# Side-chain edits along a minibinder's interface with MocC

An exposed strand edge poses a particular chemical problem: its backbone offers hydrogen bonds to almost any partner strand, so a specific fit must come from the side chains around it. On the rhizopine catabolism protein MocC from Pseudomonadota, a 79-residue minibinder faced such an edge, bordered by aromatic, aliphatic and acidic groups.

Target sequence: MAQRWASRINHVHCKDVRADVLADVKNRKTSFLDAVLSGVFTVPGDGCVDYPPIMRLLKAQDYHGWLVVEAEQDPAIAHPLTYARLGYNNLSRLARDAGLI

Starting binder sequence: QRYSSPTFPFRSSGNGALLMAFIRVVPSDPAAVRDNIREYEQVVRFFRERGDDVRAEFSSEIDDDGRLRYVVEIEARKR

Structure prediction before any mutation:
Amino acid sequence: MAQRWASRINHVHCKDVRADVLADVKNRKTSFLDAVLSGVFTVPGDGCVDYPPIMRLLKAQDYHGWLVVEAEQDPAIAHPLTYARLGYNNLSRLARDAGLI
Amino acid sequence: QRYSSPTFPFRSSGNGALLMAFIRVVPSDPAAVRDNIREYEQVVRFFRERGDDVRAEFSSEIDDDGRLRYVVEIEARKR
Repeated sequence: MAQRWASRINHVHCKDVRADVLADVKNRKTSFLDAVLSGVFTVPGDGCVDYPPIMRLLKAQDYHGWLVVEAEQDPAIAHPLTYARLGYNNLSRLARDAGLI
Repeated sequence: QRYSSPTFPFRSSGNGALLMAFIRVVPSDPAAVRDNIREYEQVVRFFRERGDDVRAEFSSEIDDDGRLRYVVEIEARKR
């Protein structure tokens, strides 16, 4: 990404997905909200997204904005405190390892 | 129905990026929103005990199938 995008972007929303659930969701062509309820979305570091290269790219672009732990989950299948803590801790570690924070 | 996105004036307080959380809790059973209040309070407390500014908002959405969904959004922003 060019230097100019870094000065205009102030929030990066960090999500993750479970690969096996994602394949099933794609095969059924479910709605976005039904995909959320299936448990396909999770917190950063808990799924299949390869975050270390992404964090290194943000560091290389001298990103100074927000890194946002984002999850859209059903509390019936994803305990809110457990996942909030997991995602926050994971993203903190990932960002720190890359020198972003 | 209303989409509530995180709103935060840009403030760089030093070197490097800043961390926040935006958690959307989407109950499969709309009637259970009230029953899950303790879980929402636990998330709010977890972030507040770390010194974060925390907002929580209830909203509703209509999905692609026309069904009503209730959404609880919890935004925690590191000071």

All structures, and every gain, loss or lack of change described here, were computed estimates rather than measurements.

In the starting model, the binder's first strand paired with the target backbone from G65 to Q73. Its helix lay against target P80, L81, A84 and Y88, and its second and third strands reached target L33 and D34. Each candidate was made by editing the baseline, meaning the best binder up to that point.

## The first strand and its surroundings

The first candidate changed F to Q at position 22, where the phenylalanine had rested against target E70 and made backbone hydrogen bonds with V69 and A71. The edit appeared beneficial to predicted binding and entered the baseline. Glutamine kept both backbone bonds and lay against target V68, while binder I23 gained contact with target A71. A flexible polar side chain may have suited the neighborhood of the acidic E70 better than a phenyl ring.

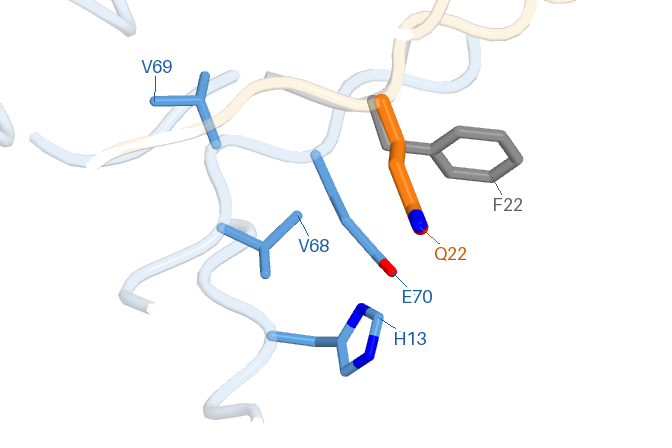
F to Q at position 22 near target H13, V68, V69 and E70, with the old side chain gray, the new one orange and target residues blue. In every panel, a dashed line is a polar contact in that particular model; the text goes by what most predictions agree on, which may be fewer bonds.

The next candidate combined V to K at position 26, R to K at position 50 and R to V at position 77. The valine had made a backbone bond with target Q73, and the arginines had touched target Y88 and W66, respectively. Following these edits, the binder was predicted to bind far less tightly, and they were discarded. No reliable placement on the target emerged, so the loss could not be traced to any one edit.

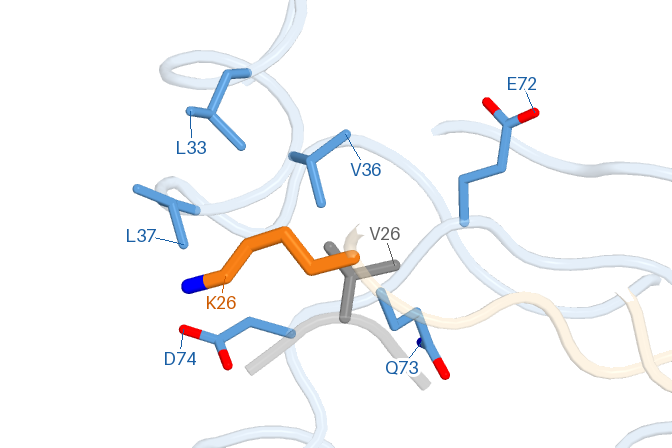
V to K at position 26, with target L33, V36, L37 and E72 to D74.

Another candidate carried N to G at position 15, G to R at position 16 and V to Y at position 25. The old loop residues had only grazed the target around H64, whereas the valine had met target P75 and P80. Predicted binding by this variant surpassed that of the baseline, and all three edits were kept. The loop positions remained peripheral, while binder Y25 and now Y40 both contacted the two prolines. Aromatic rings often stack well on proline, which made the tyrosine a plausible but unisolated contributor.

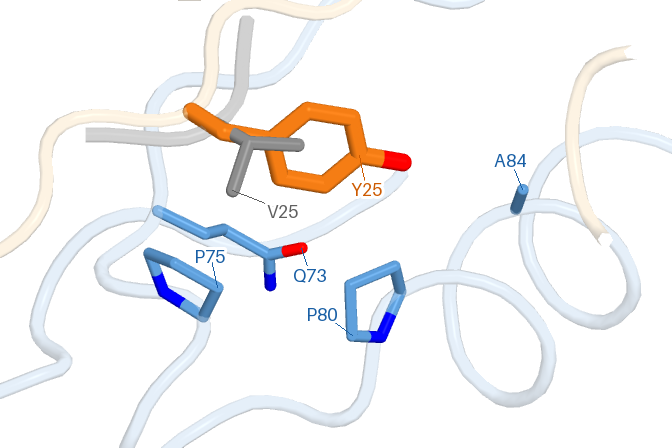
V to Y at position 25, with target Q73, P75, P80 and A84.

S to P at position 12 was then combined with L to G at position 18 and M to A at position 20. The serine had lacked a stable contact, the leucine had touched target W66, and the methionine had covered W66 and V68. With these edits applied, binding was expected to persist about unchanged, and the baseline stood. Backbone pairing survived, and although binder G18 lost the tryptophan contact, P12 reached target G65 and W66, possibly in compensation.

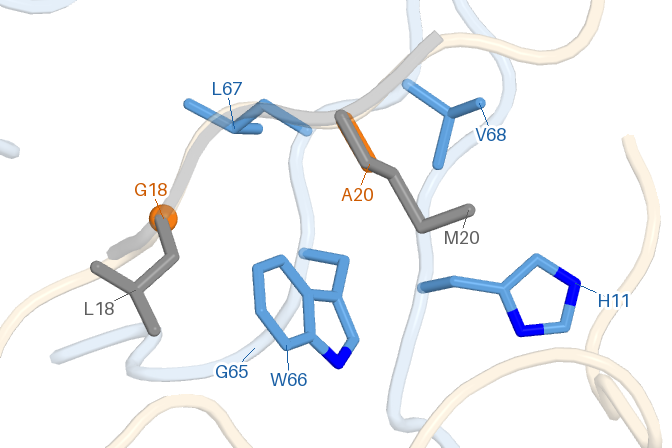
M to A at position 20 and L to G at position 18, with target H11 and G65 to V68.

A single edit changed V to T at position 26, whose side chain touched target V36 in this baseline. Predicted binding was essentially unaffected, and valine stayed. Threonine lost that contact but kept the backbone bond to target Q73, suggesting that the packing contributed little.

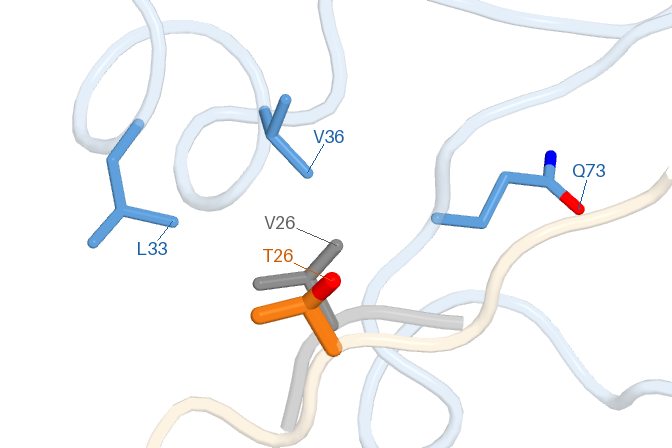
V to T at position 26, with target L33, V36 and Q73.

## The leading loop and the target's proline patch

S to P at position 12 was next tested alone, at a serine with no lasting target partner. The edit appeared inconsequential for modelled binding and was not adopted. Proline again settled against target G65 and W66, a contact that was apparently insufficient by itself.

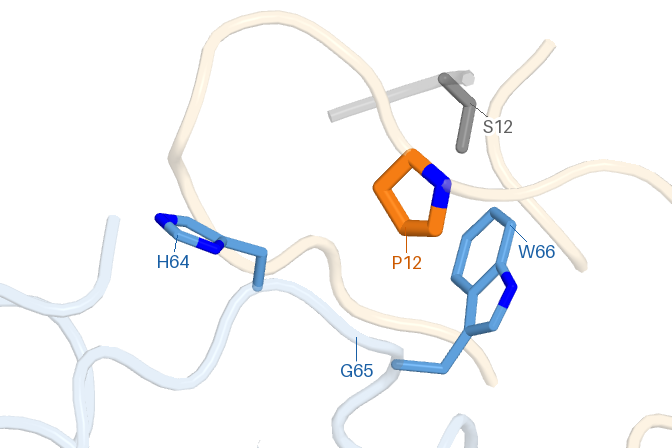
S to P at position 12, with target H64, G65 and W66.

The following candidate changed Y to E at position 25, replacing the ring that lay on target P75 and P80. After this edit, the binder was predicted to hold the target less tightly, so tyrosine remained. Glutamate retained only P80, and binder Y40 also lost target P75. A carboxylate was probably a poor match for this nonpolar patch, where it would shed water without gaining a charged partner.

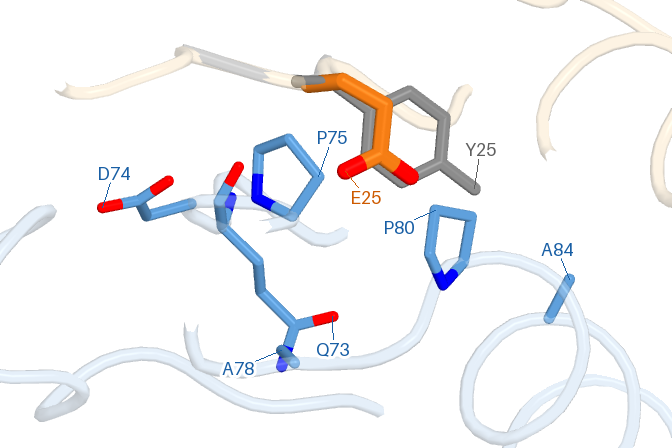
Y to E at position 25, with target D74, P75, P80 and A84.

R to K at position 11 altered a loop residue that had no consistent target contact. Computed binding by this variant resembled that of the baseline, which was retained. Lysine kept the positive charge and likewise found no partner.

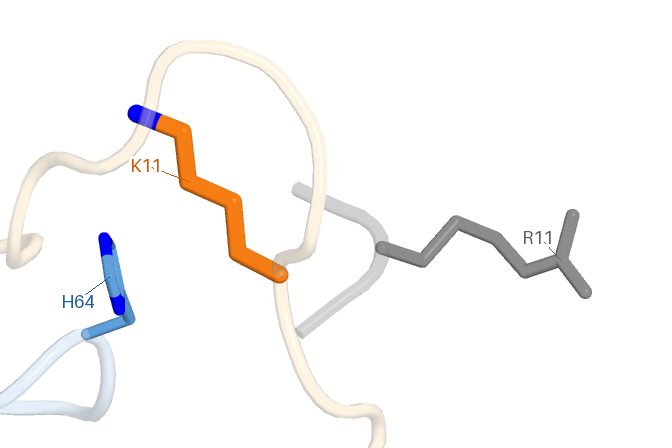
R to K at position 11, with target H64.

F to E at position 10 replaced another loop residue without a regular partner. When it was applied, predicted affinity stayed about level, and the edit was set aside. Glutamate also failed to engage the target, which probably explained why so different a side chain mattered so little.

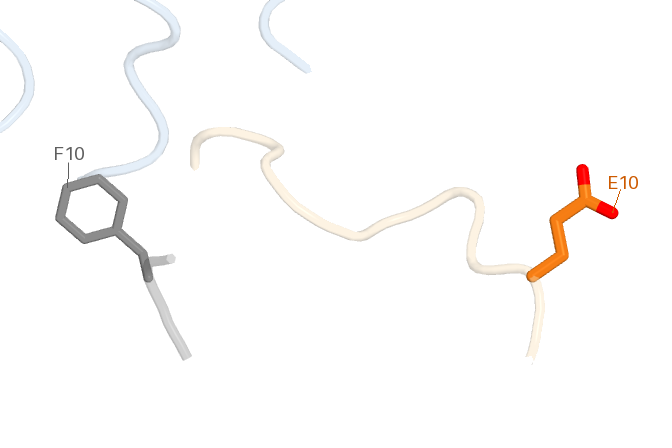
F to E at position 10, with the old binder overlaid on the new pose and no target residue near enough to draw.

One candidate joined F to E at position 10, S to P at position 12 and P to M at position 27. Of the old residues, only the proline had held a steady contact, with target P75. For this combination, predicted binding improved, and all three edits entered the baseline. Binder M27 kept the P75 contact, P12 met target G65 and W66, and E10 skimmed the surface. The unedited binder R11 now hydrogen-bonded to target N10 and the backbone of S7, although binder S28 lost its bonds to target D74. Since each loop edit had been neutral alone, the gain presumably came from the methionine or from the edits acting together.

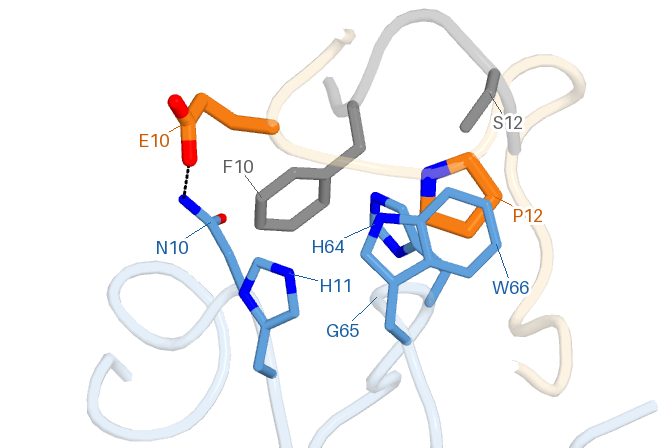
F to E at position 10 and S to P at position 12, with target N10, H11 and H64 to W66, and the old binder overlaid on the new pose.

## The strand's entry and the helix face

L to G at position 18 was combined with E to N at position 39 and F to Y at position 47. The leucine had touched target W66, the glutamate P80, and the phenylalanine A84 and Y88. The set appeared neutral for predicted binding and was dropped. Binder N39 gained a hydrogen bond to target H79, while G18 lost target W66 and Y47 lost target Y88. Gains and losses may have cancelled.

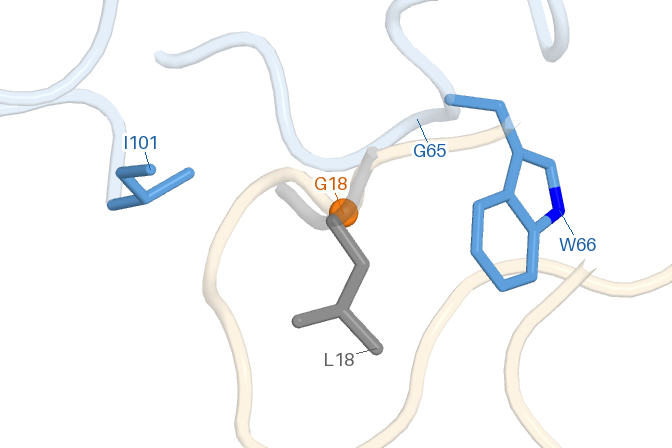
L to G at position 18, with target G65, W66 and I101.

The next edits were A to D at position 17, L to F at position 19 and A to V at position 21. Binder A17 had touched target H64, L67 and L100, L19 had nestled among target L67, Y88, L91, S92 and I101, and A21 had brushed target V68 and V69. Following these edits, the binder was expected to bind about as tightly as the baseline, which stayed. Phenylalanine kept the leucine's partners, valine reached target V69 and Y88, and aspartate shifted to I101. Binder R11 lost its bonds to target S7 and N10, perhaps offsetting the added packing.

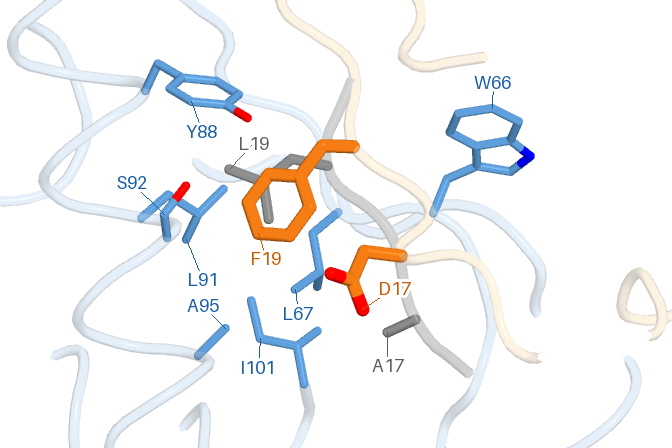
L to F at position 19 and A to D at position 17, with target L67, Y88, L91, S92 and I101.

## The rim of the interface

A further candidate changed P to I at position 12, R to H at position 24 and R to E at position 69. The proline had touched target G65 and W66, binder R24 had formed a salt bridge with target E72, and R69 had leaned on target F32 and L33. Modelled binding by the variant was similar to that of the baseline, and none of the edits was kept. Isoleucine disengaged, glutamate retained only L33, and histidine preserved the backbone bonds without the salt bridge, which therefore seemed dispensable here.

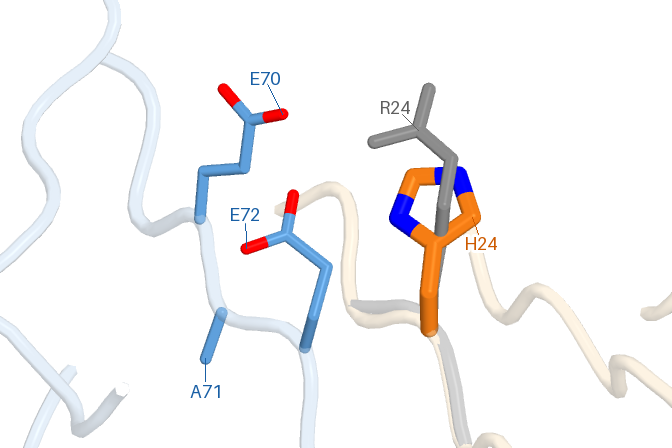
R to H at position 24, with target E70, A71 and E72.

A to R at position 17 lengthened a side chain that had touched target H64, L67 and L100. With this edit, predicted binding held roughly steady, and alanine remained. Arginine formed a salt bridge with target D62 and hydrogen bonds to H64 and the backbones of Y63 and L100. It also approached the positive target K59, and binder L18 lost its backbone bond to target G65, costs that may have balanced the gains.

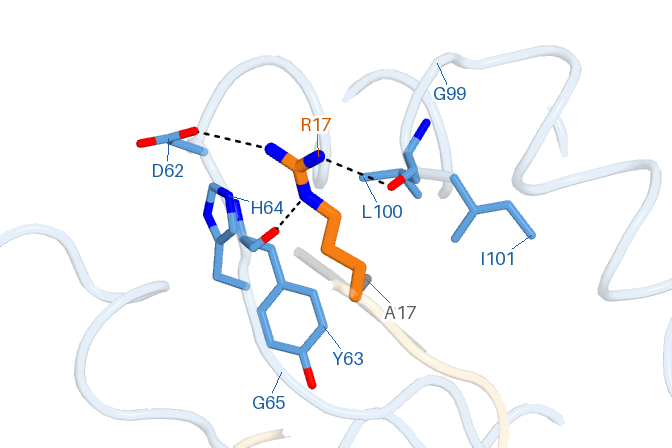
A to R at position 17, with target D62 to G65 and L100.

G to W at position 15 came with Y to P at position 25 and K to E at position 78. The tyrosine had covered target P75 and P80, while the glycine and lysine had scarcely reached H64 and W66, respectively. For these edits, computed binding was largely unaffected, and the baseline stood. Both loop positions stayed marginal, and proline touched only target P75. Unlike glutamate, its uncharged ring may still have suited the patch, though the accompanying edits clouded the comparison.

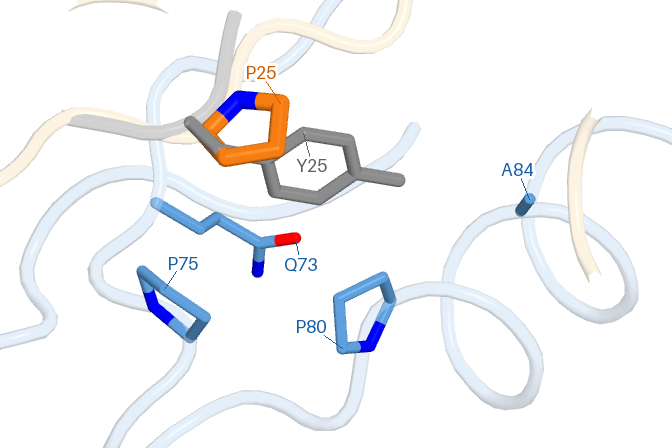
Y to P at position 25, with target Q73, P75, P80 and A84.

D to S at position 63 replaced an aspartate that had touched target L33 and hydrogen-bonded to its backbone and to S31. The edit appeared to make little difference to predicted binding and was not retained. Serine kept the packing but lost both bonds, which may have offered little advantage over bonds to water.

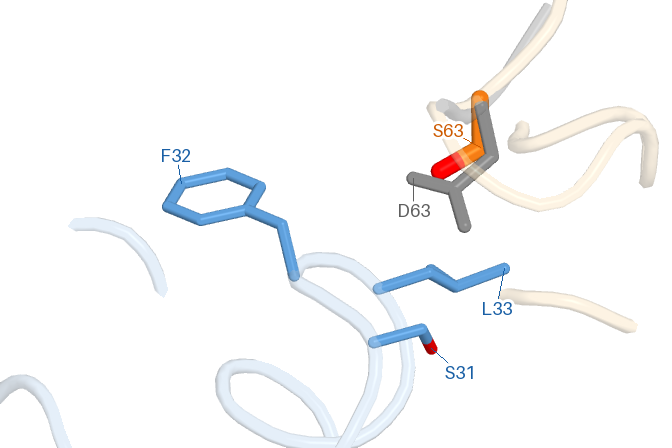
D to S at position 63, with target S31, F32 and L33.

## The whole interface

The best design carried Q22, then G15, R16 and Y25, then E10, P12 and M27. It was predicted to bind far better than the starting binder, with a confidently modelled interface.

Final binder sequence: QRYSSPTFPERPSGGRALLMAQIRYVMSDPAAVRDNIREYEQVVRFFRERGDDVRAEFSSEIDDDGRLRYVVEIEARKR

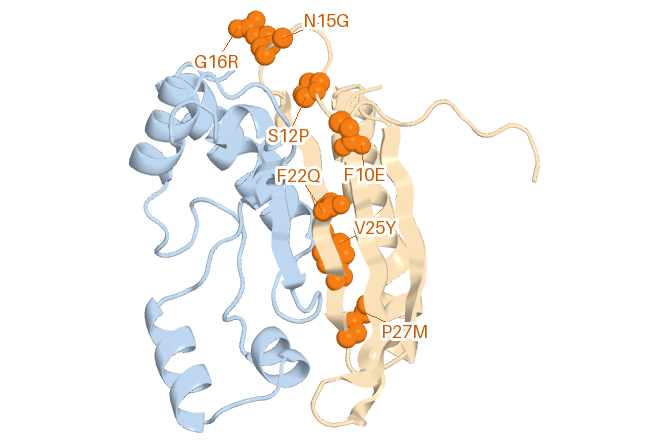
The final complex, with the target pale blue, the binder pale orange and side chains that differ from the start as orange spheres.

The predictions favored a binder strand, from position 18 to 26, paired with the target backbone from G65 to Q73. Around it, the best design placed hydrophobic L19 against target L67, Y88 and L91, and V43, F46 and F47 against the target helix spanning P80 to Y88. Glutamine was preferred to phenylalanine at binder position 22, and an uncharged ring such as tyrosine suited position 25. Binder E10, P12 and M27 were favored as a set, with R11 bonding to target S7 and N10.

The predictions argued against glutamate at position 25 and strongly against the combination of binder K26, K50 and V77. Candidates that added or removed polar contacts at positions 17, 24 and 63 changed little, so an extra salt bridge or hydrogen bond at the rim was not in itself a reason to expect tighter binding.